A lone threonine sits among the mostly hydrophobic side chains of this site on a thiol-disulfide oxidoreductase from Capnocytophaga. The binder is a three-helix miniprotein of 63 residues.

Target: MNNSFLIFDGDCLFCNRIAYHLAKSDKRDSFKFVSSISETGQYFIVKYQLQKFVDKTVIVRVGEVFYIKSKAIFMFLKESNMYPLLRFLIWITPTFIADFVYDIIAKHRKKLIKKECPILPPEIRKKFLN

Starting binder: QEEEEEEEEREELKKFLKKLLKIMFKLTVKVYGGNKKTAKLLKKAYEKVAEDDFFKEFVKDIV

Predicted structure:
Amino acid sequence: MNNSFLIFDGDCLFCNRIAYHLAKSDKRDSFKFVSSISETGQYFIVKYQLQKFVDKTVIVRVGEVFYIKSKAIFMFLKESNMYPLLRFLIWITPTFIADFVYDIIAKHRKKLIKKECPILPPEIRKKFLN
Amino acid sequence: QEEEEEEEEREELKKFLKKLLKIMFKLTVKVYGGNKKTAKLLKKAYEKVAEDDFFKEFVKDIV
């Protein structure tokens, strides 16, 4: 699936750090990464009517389907062939429980990380759409 | 000084994430009806994730 992408909240330092880690770790180059504050991000948010989700959850598109919260994380890890133990853990956890935990993390996201993102190497930076 | 602050932030994040894993484990066991075989499998899975090297690398990249 050449058109898989992940949309993250560009105003959130924690979210930016997560996106950096995921882009760095995605050795298969399976995803493009889209900041919500970028031109491409704003275009996608309007086009796919994602306004009510983007400040609450990461959004992952695989094929024609959009995923949020714990399912978005699972689908990213599956398509990128990353973290098989975490992927298995999410798979065996009922979705409403995993989403509850996701929401706790999201609620605390601004408290968790206060440092700005580092400058990205060119090979990782090219994974991010402008 | 800065290294010590970064290590403190990493430990705080690790503690927070491990607490969340424990909550997930407890709630999931209840959903499965408290079955002893299932509880043992879930506990093993949660413990393996908490000790996995990805957990250390994830925290390092985030902080």

All structures, and all verdicts on whether a change helps binding, are computed rather than measured. Each candidate alters the baseline, the best binder so far, at several positions, so no single change can take the credit or blame.

Candidate 1 combines p.Thr28Met, p.Tyr46Met, p.Phe54Tyr and p.Phe58Asn. The old residues touch, respectively, target Pro94, Leu89/Thr93, Tyr83/Leu86 and Ile18/His21. Should the binder carry these changes, its predicted affinity falls sharply. No reliable pose emerges, so contacts cannot tell us why.

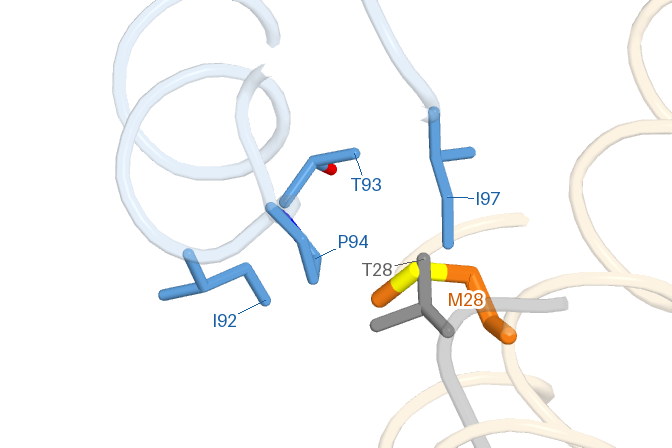
Binder p.Thr28Met is shown near target Thr93 and Pro94, with the old side chain gray, the new orange and target residues blue. Dashes in these pictures mark polar contacts in a single prediction; some don't hold up in repeat predictions, and the text doesn't count them.

Candidate 2 makes p.Thr28Ile, p.Leu42Asp and p.Phe54Trp, at positions touching target Pro94, Ile92 and Tyr83/Leu86. If these were made, modelled binding would be badly compromised. The binder's placement is uncertain, though a charge beside target Ile92 may be costly.

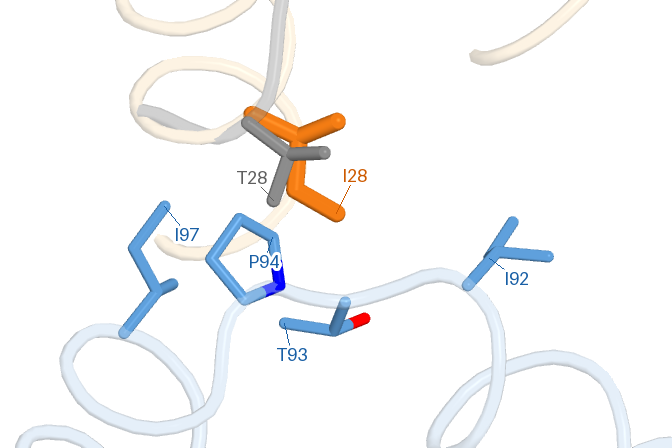
Binder p.Thr28Ile appears near target Ile92 and Pro94.

Candidate 3 carries p.Phe16Trp, p.Thr28Leu, p.Val49Phe and p.Asp61His. The first three positions touch target Ile104/His108/Leu112, Pro94 and Leu85/Leu86/Leu89, while the aspartate hydrogen-bonds to target His21 and pairs with Lys24. Relative to the baseline, the computed association weakens greatly. The histidine keeps neither polar bond, and the larger side chains may crowd the interface.

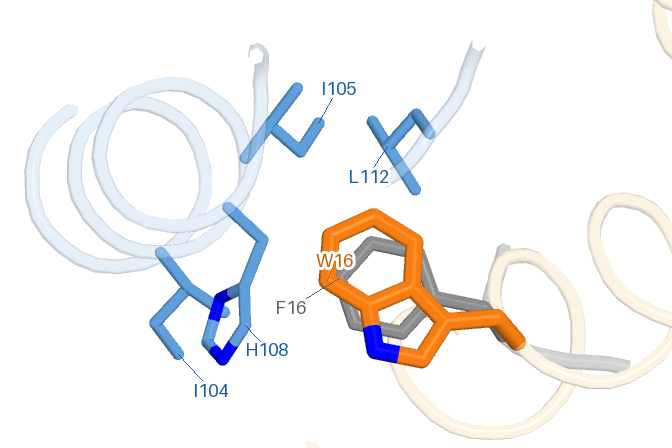
Binder p.Phe16Trp faces target Ile104, Ile105, His108 and Leu112.

Candidate 4 brings p.Glu8Lys, p.Ala45Val and p.Phe54Glu. The glutamate has no steady partner, the alanine grazes target Phe88/Leu89/Ile92, and the phenylalanine touches target Tyr83/Leu86. With these changes, predicted affinity rises, and all three enter the baseline. Binder Val45 rests against target Phe88 and Ile92, probably filling space that alanine leaves empty. Binder Glu54 still reaches target Tyr83.

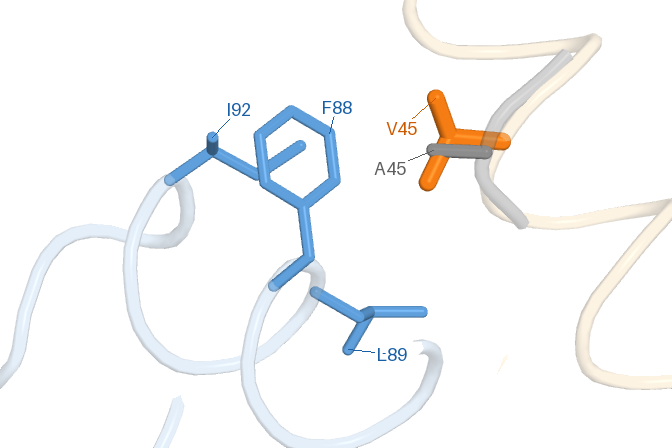
Binder p.Ala45Val faces target Phe88, Leu89 and Ile92.

Candidate 5 joins p.Met24Val, p.Tyr46Trp, p.Asp52Asn and p.Glu54Asn. The methionine spans target Leu89, Thr93, Ile97 and Val101; the others touch target Leu89/Thr93, Leu85 and Tyr83. If these were made, binding would be expected to suffer severely. No dependable pose is available to explain the loss.

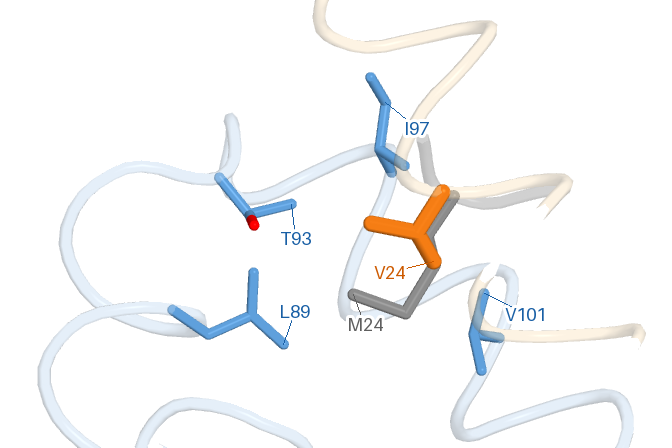
Binder p.Met24Val is drawn with target Leu89, Thr93, Ile97 and Val101.

Candidate 6 makes p.Glu2Pro, p.Leu17Phe and p.Tyr46Phe. The glutamate has no steady contact, the leucine grazes target Ile105, and the tyrosine touches target Leu89 and hydrogen-bonds to Thr93. Against the baseline, the modelled association strengthens, and all three are kept. Binder Phe17 bridges target Phe14 and Ile105, plausibly burying more hydrophobic surface. Binder Phe46 retains target Leu89, so the lost hydrogen bond appears dispensable.

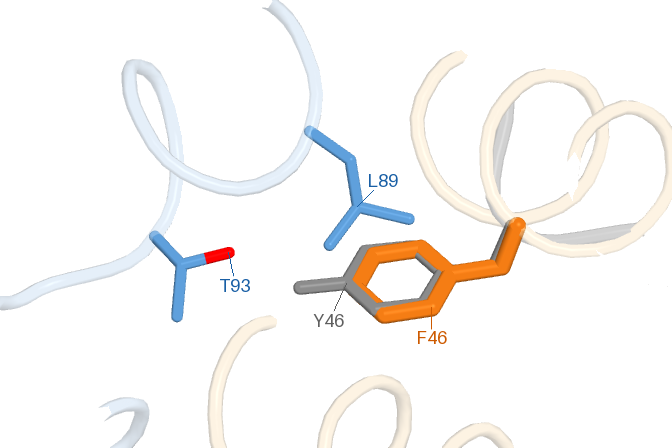
Binder p.Tyr46Phe sits by target Leu89 and Thr93.

Candidate 7 tries p.Leu27Ala, p.Phe46His and p.Val49Ile, where the old residues touch target Ile97/Phe100, Leu89 and Leu85/Leu89. Should the binder carry them, its predicted affinity falls. The isoleucine keeps its partners, but the alanine loses target Phe100 and the more polar histidine disengages, suggesting poorer hydrophobic coverage.

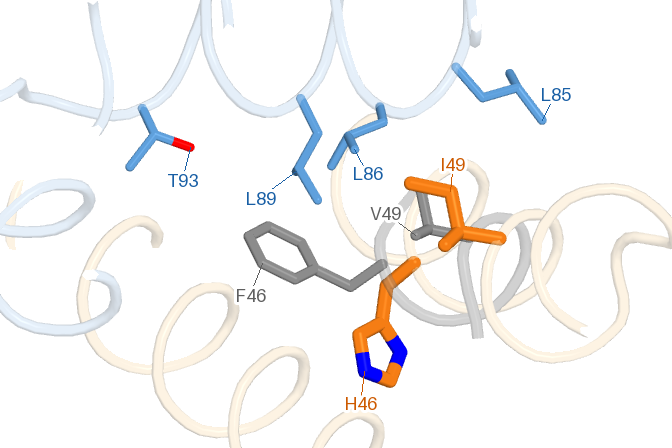
Binder p.Val49Ile and p.Phe46His appear with target Leu85, Leu86 and Leu89.

Candidate 8 combines p.Leu42Val, p.Val45Met and p.Ile62Met, at positions touching target Ile92, Phe88/Leu89 and Arg17/Ile18/His21/Ile113. If these were made, computed binding would be much poorer. The new residues lose target Ile92, Leu89 and His21, respectively, which may outweigh gains such as binder Met62 reaching target Phe14.

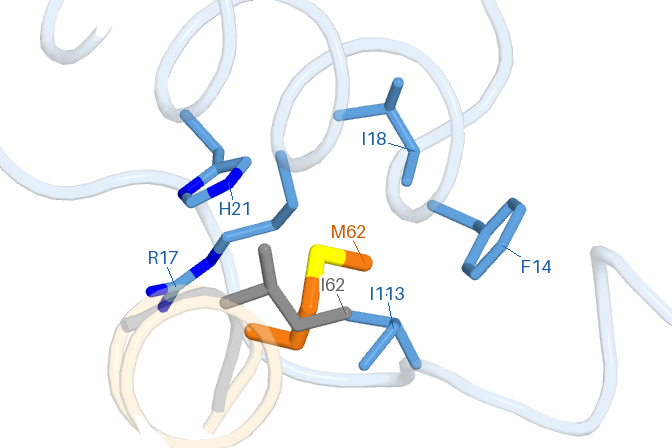
Binder p.Ile62Met is shown with target Phe14, Arg17, Ile18 and His21.

Candidate 9 carries p.Ile23Ser, p.Asp52Thr and p.Phe58Met. The isoleucine grazes target Phe100; the others touch target Leu85 and Ile18/His21. Relative to the baseline, the predicted association weakens greatly. The serine disengages, the threonine only brushes target Leu85, and the methionine loses target Ile18, perhaps for want of a broad ring.

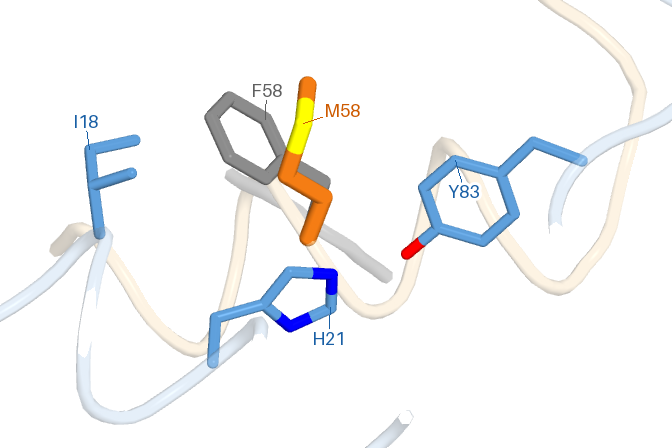
Binder p.Phe58Met lies near target Ile18, His21 and Tyr83.

Candidate 10 makes p.Phe16Val, p.Met24Asn and p.Lys48Met. The first two positions cover target Ile105/His108/Leu112 and Leu89/Thr93/Val101, while the lysine grazes target Leu85. With these changes, expected affinity drops steeply. Binder Met48 settles on target Leu85, but the valine and asparagine largely let go, probably because they are too short.

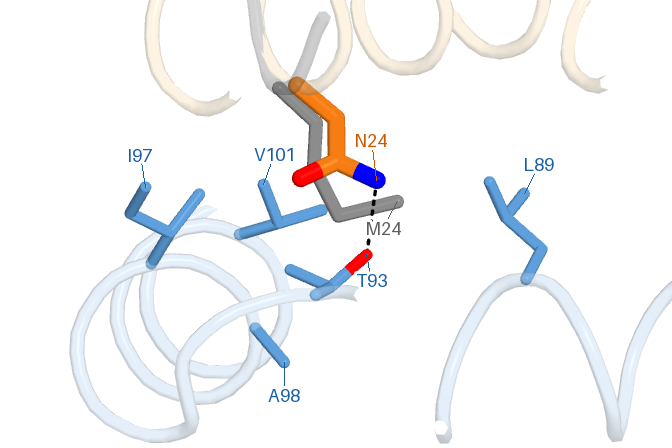
Binder p.Met24Asn faces target Leu89, Thr93, Ile97 and Val101.

Candidate 11 brings p.Leu13Met, p.Leu20Phe, p.Glu54Asp and p.Val63Phe. The first three positions touch target Leu112, Val101/Ile104/Ile105 and Tyr83; the valine's backbone hydrogen-bonds to target Arg17. If these were made, modelled binding would be badly compromised. Binder Met13 only brushes target Leu112, and binder Phe63 shifts to target Ile113 and Lys115. The other two keep their partners, so contacts poorly explain so large a loss.

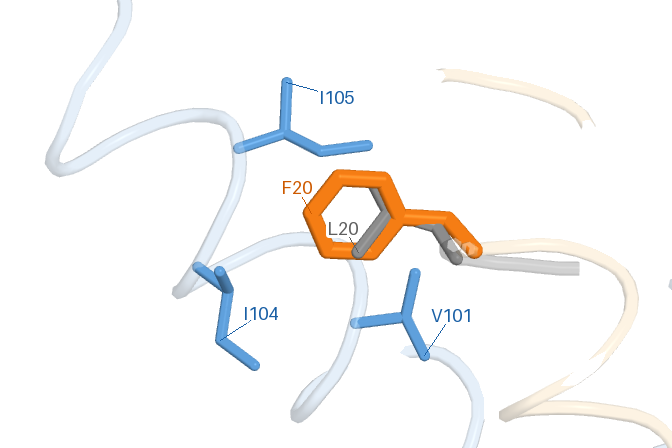
Binder p.Leu20Phe faces target Val101, Ile104 and Ile105.

Candidate 12 joins p.Leu20Asp, p.Ile23Leu, p.Val31Ala and p.Leu42His, whose old residues meet target Val101/Ile104/Ile105, Phe100 (lightly), Pro94/Ile97 and Ile92. Against the baseline, the computed association is far weaker. No trustworthy pose results, but burying aspartate among aliphatic side chains is a likely penalty.

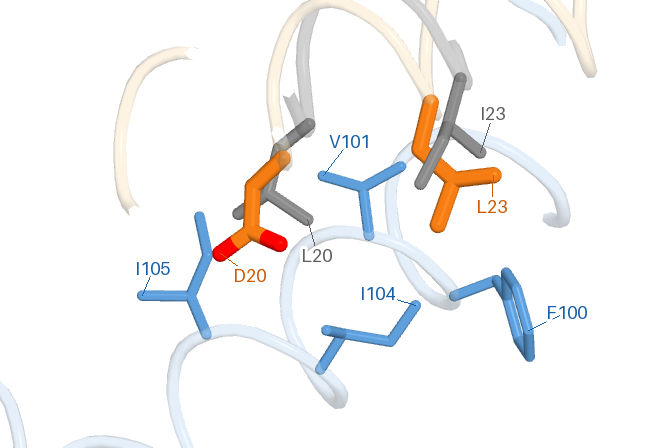
Binder p.Leu20Asp and p.Ile23Leu appear with target Phe100, Val101, Ile104 and Ile105.

Candidate 13 tries p.Glu6Leu, p.Lys22Asn, p.Leu41Phe and p.Lys56Glu. Only the old glutamate has a steady contact, a salt bridge to target Lys115. Should the binder carry these changes, its predicted affinity rises, and all four join the baseline. The salt bridge disappears, but binder Phe41 meets target Phe88. Packing two rings together may be worth more than an ion pair that competes with water.

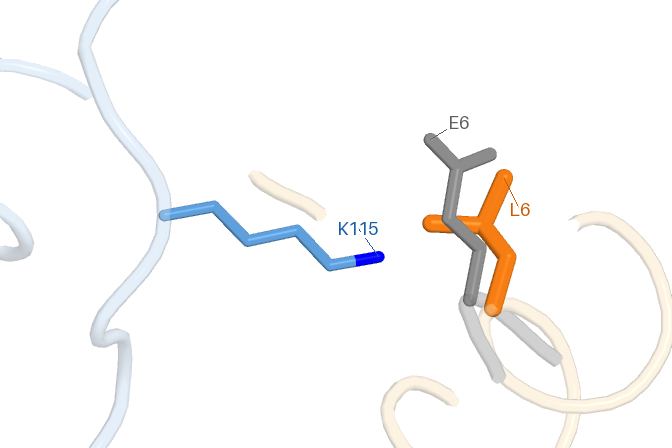
Binder p.Glu6Leu is drawn beside target Lys115.

Candidate 14 combines p.Thr28Phe, p.Val45Met and p.Asp61Tyr, at positions engaging target Pro94, Phe88/Leu89/Ile92 and His21/Lys24. If these were made, binding would be expected to suffer greatly. The phenylalanine spreads over target Ile92 through Pro94, while binder Tyr32 loses its hydrogen bond to that stretch of backbone. The methionine keeps only target Phe88, and the new tyrosine forms neither of aspartate's polar bonds. Any of these losses could contribute.

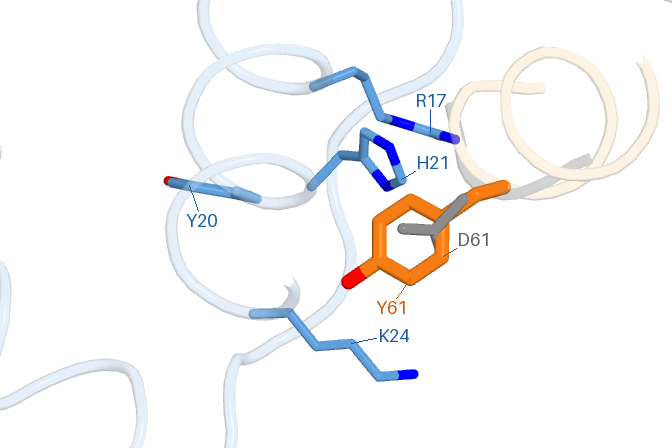
Binder p.Asp61Tyr sits near target His21 and Lys24.

Candidate 15 makes p.Met24Glu, p.Glu47Asp, p.Glu54Phe and p.Ile62Val. The methionine nestles among target Leu89/Thr93/Ile97/Ala98/Val101, and binder Glu47 has no steady partner. The others touch target Tyr83 and Phe14/Arg17/Ile18/His21/Ile113. Relative to the baseline, the modelled association weakens. Binder Glu24 hydrogen-bonds to target Thr93 and the phenylalanine regains target Leu86, but this apparently cannot repay thinner packing at binder positions 24 and 62.

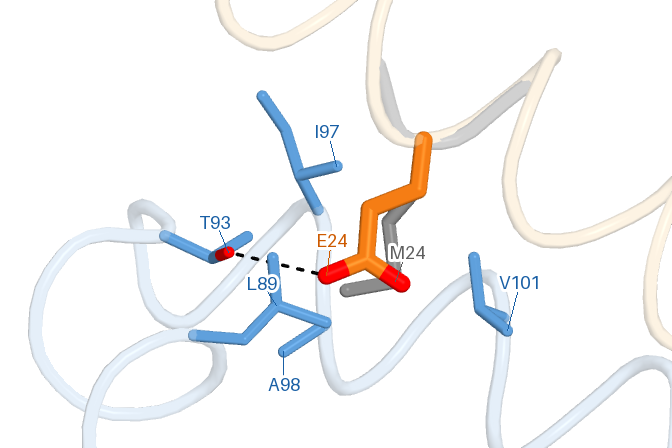
Binder p.Met24Glu faces target Leu89, Thr93, Ile97 and Val101.

Candidate 16 carries p.Phe16Leu, p.Leu20Gln and p.Tyr32Glu. The first two positions touch target Ile105/Leu112 and Val101/Ile104/Ile105; the tyrosine hydrogen-bonds to the backbone of target Ile92. With these changes, predicted affinity falls sharply. That bond vanishes, and the new leucine trades target Ile105 for His108. The glutamine keeps its neighbors, but its amide probably suits them poorly.

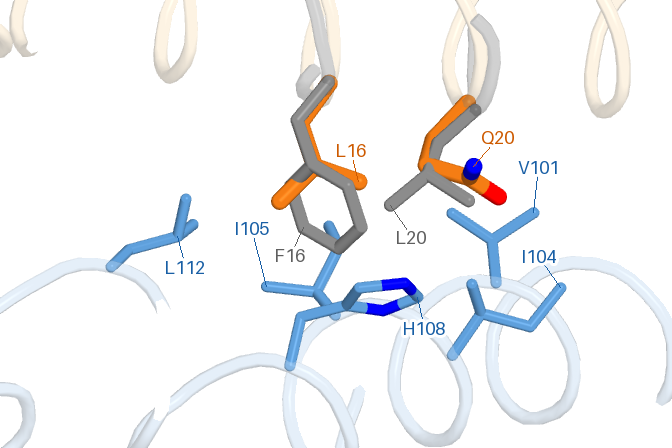
Binder p.Leu20Gln and p.Phe16Leu appear with target Val101, Ile105, His108 and Leu112.

Candidate 17 brings p.Asp52Ile, p.Phe58Ile and p.Asp61Glu, whose old residues meet target Leu85 (lightly), Ile18/His21 and His21/Lys24. If these were made, computed binding would be compromised. Binder Ile52 rests on target Leu85, but binder Ile58 leaves both former partners for target Tyr83. The glutamate keeps the salt bridge without the hydrogen bond, so a looser hold around target His21 may be responsible.

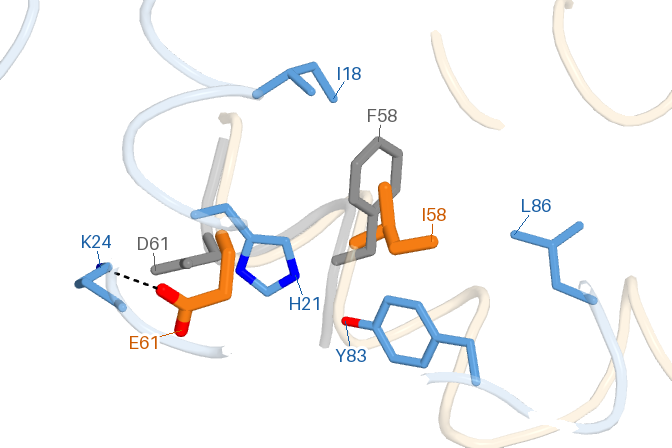
Binder p.Asp61Glu and p.Phe58Ile are shown with target Ile18, His21, Lys24 and Tyr83.

The best design is candidate 13, which also inherits the changes of candidates 4 and 6. It is predicted to bind far better than the start, with a confidently modelled interface.

Final binder: QPEEELEKEREELKKFFKKLLNIMFKLTVKVYGGNKKTAKFLKKVFEKVAEDDEFEEFVKDIV

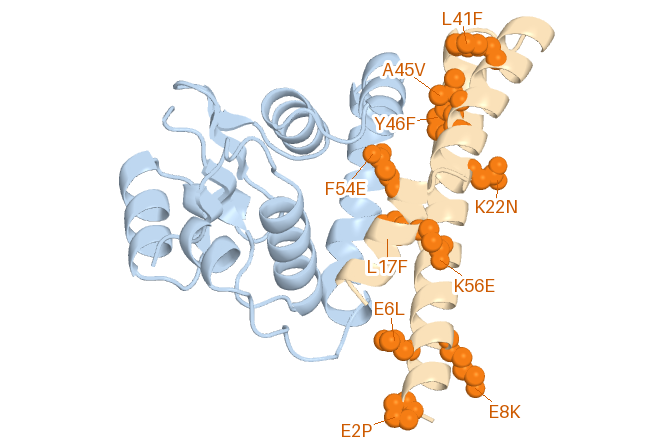
The final complex shows the target in pale blue and the binder in pale orange, with side chains that differ from the start as orange spheres.

The predictions favor a broad, closely fitted hydrophobic face. On binder helix 1, Phe16, Phe17, Leu20, Met24 and Leu27 cover the target helix running through Ile97 to Leu112, while binder Thr28, Val31 and Tyr32 hold the stretch around target Thr93. On binder helix 2, aromatic Phe41 and Phe46 and compact Val45 and Val49 meet the target from Leu85 to Ile92. On binder helix 3, Phe58 and Ile62 cover target Ile18 and His21, and the short carboxylate of binder Asp61 links target His21 and Lys24.

Although the changes are only judged in groups, the predictions favor modest hydrophobic growth where contact is weak, as at binder positions 17, 41 and 45. They disfavor polar or charged residues at binder positions 20 and 24, smaller ones at 16, 27 and 58, bulkier ones at 28, methionine at 45, and replacing the aspartate at 61.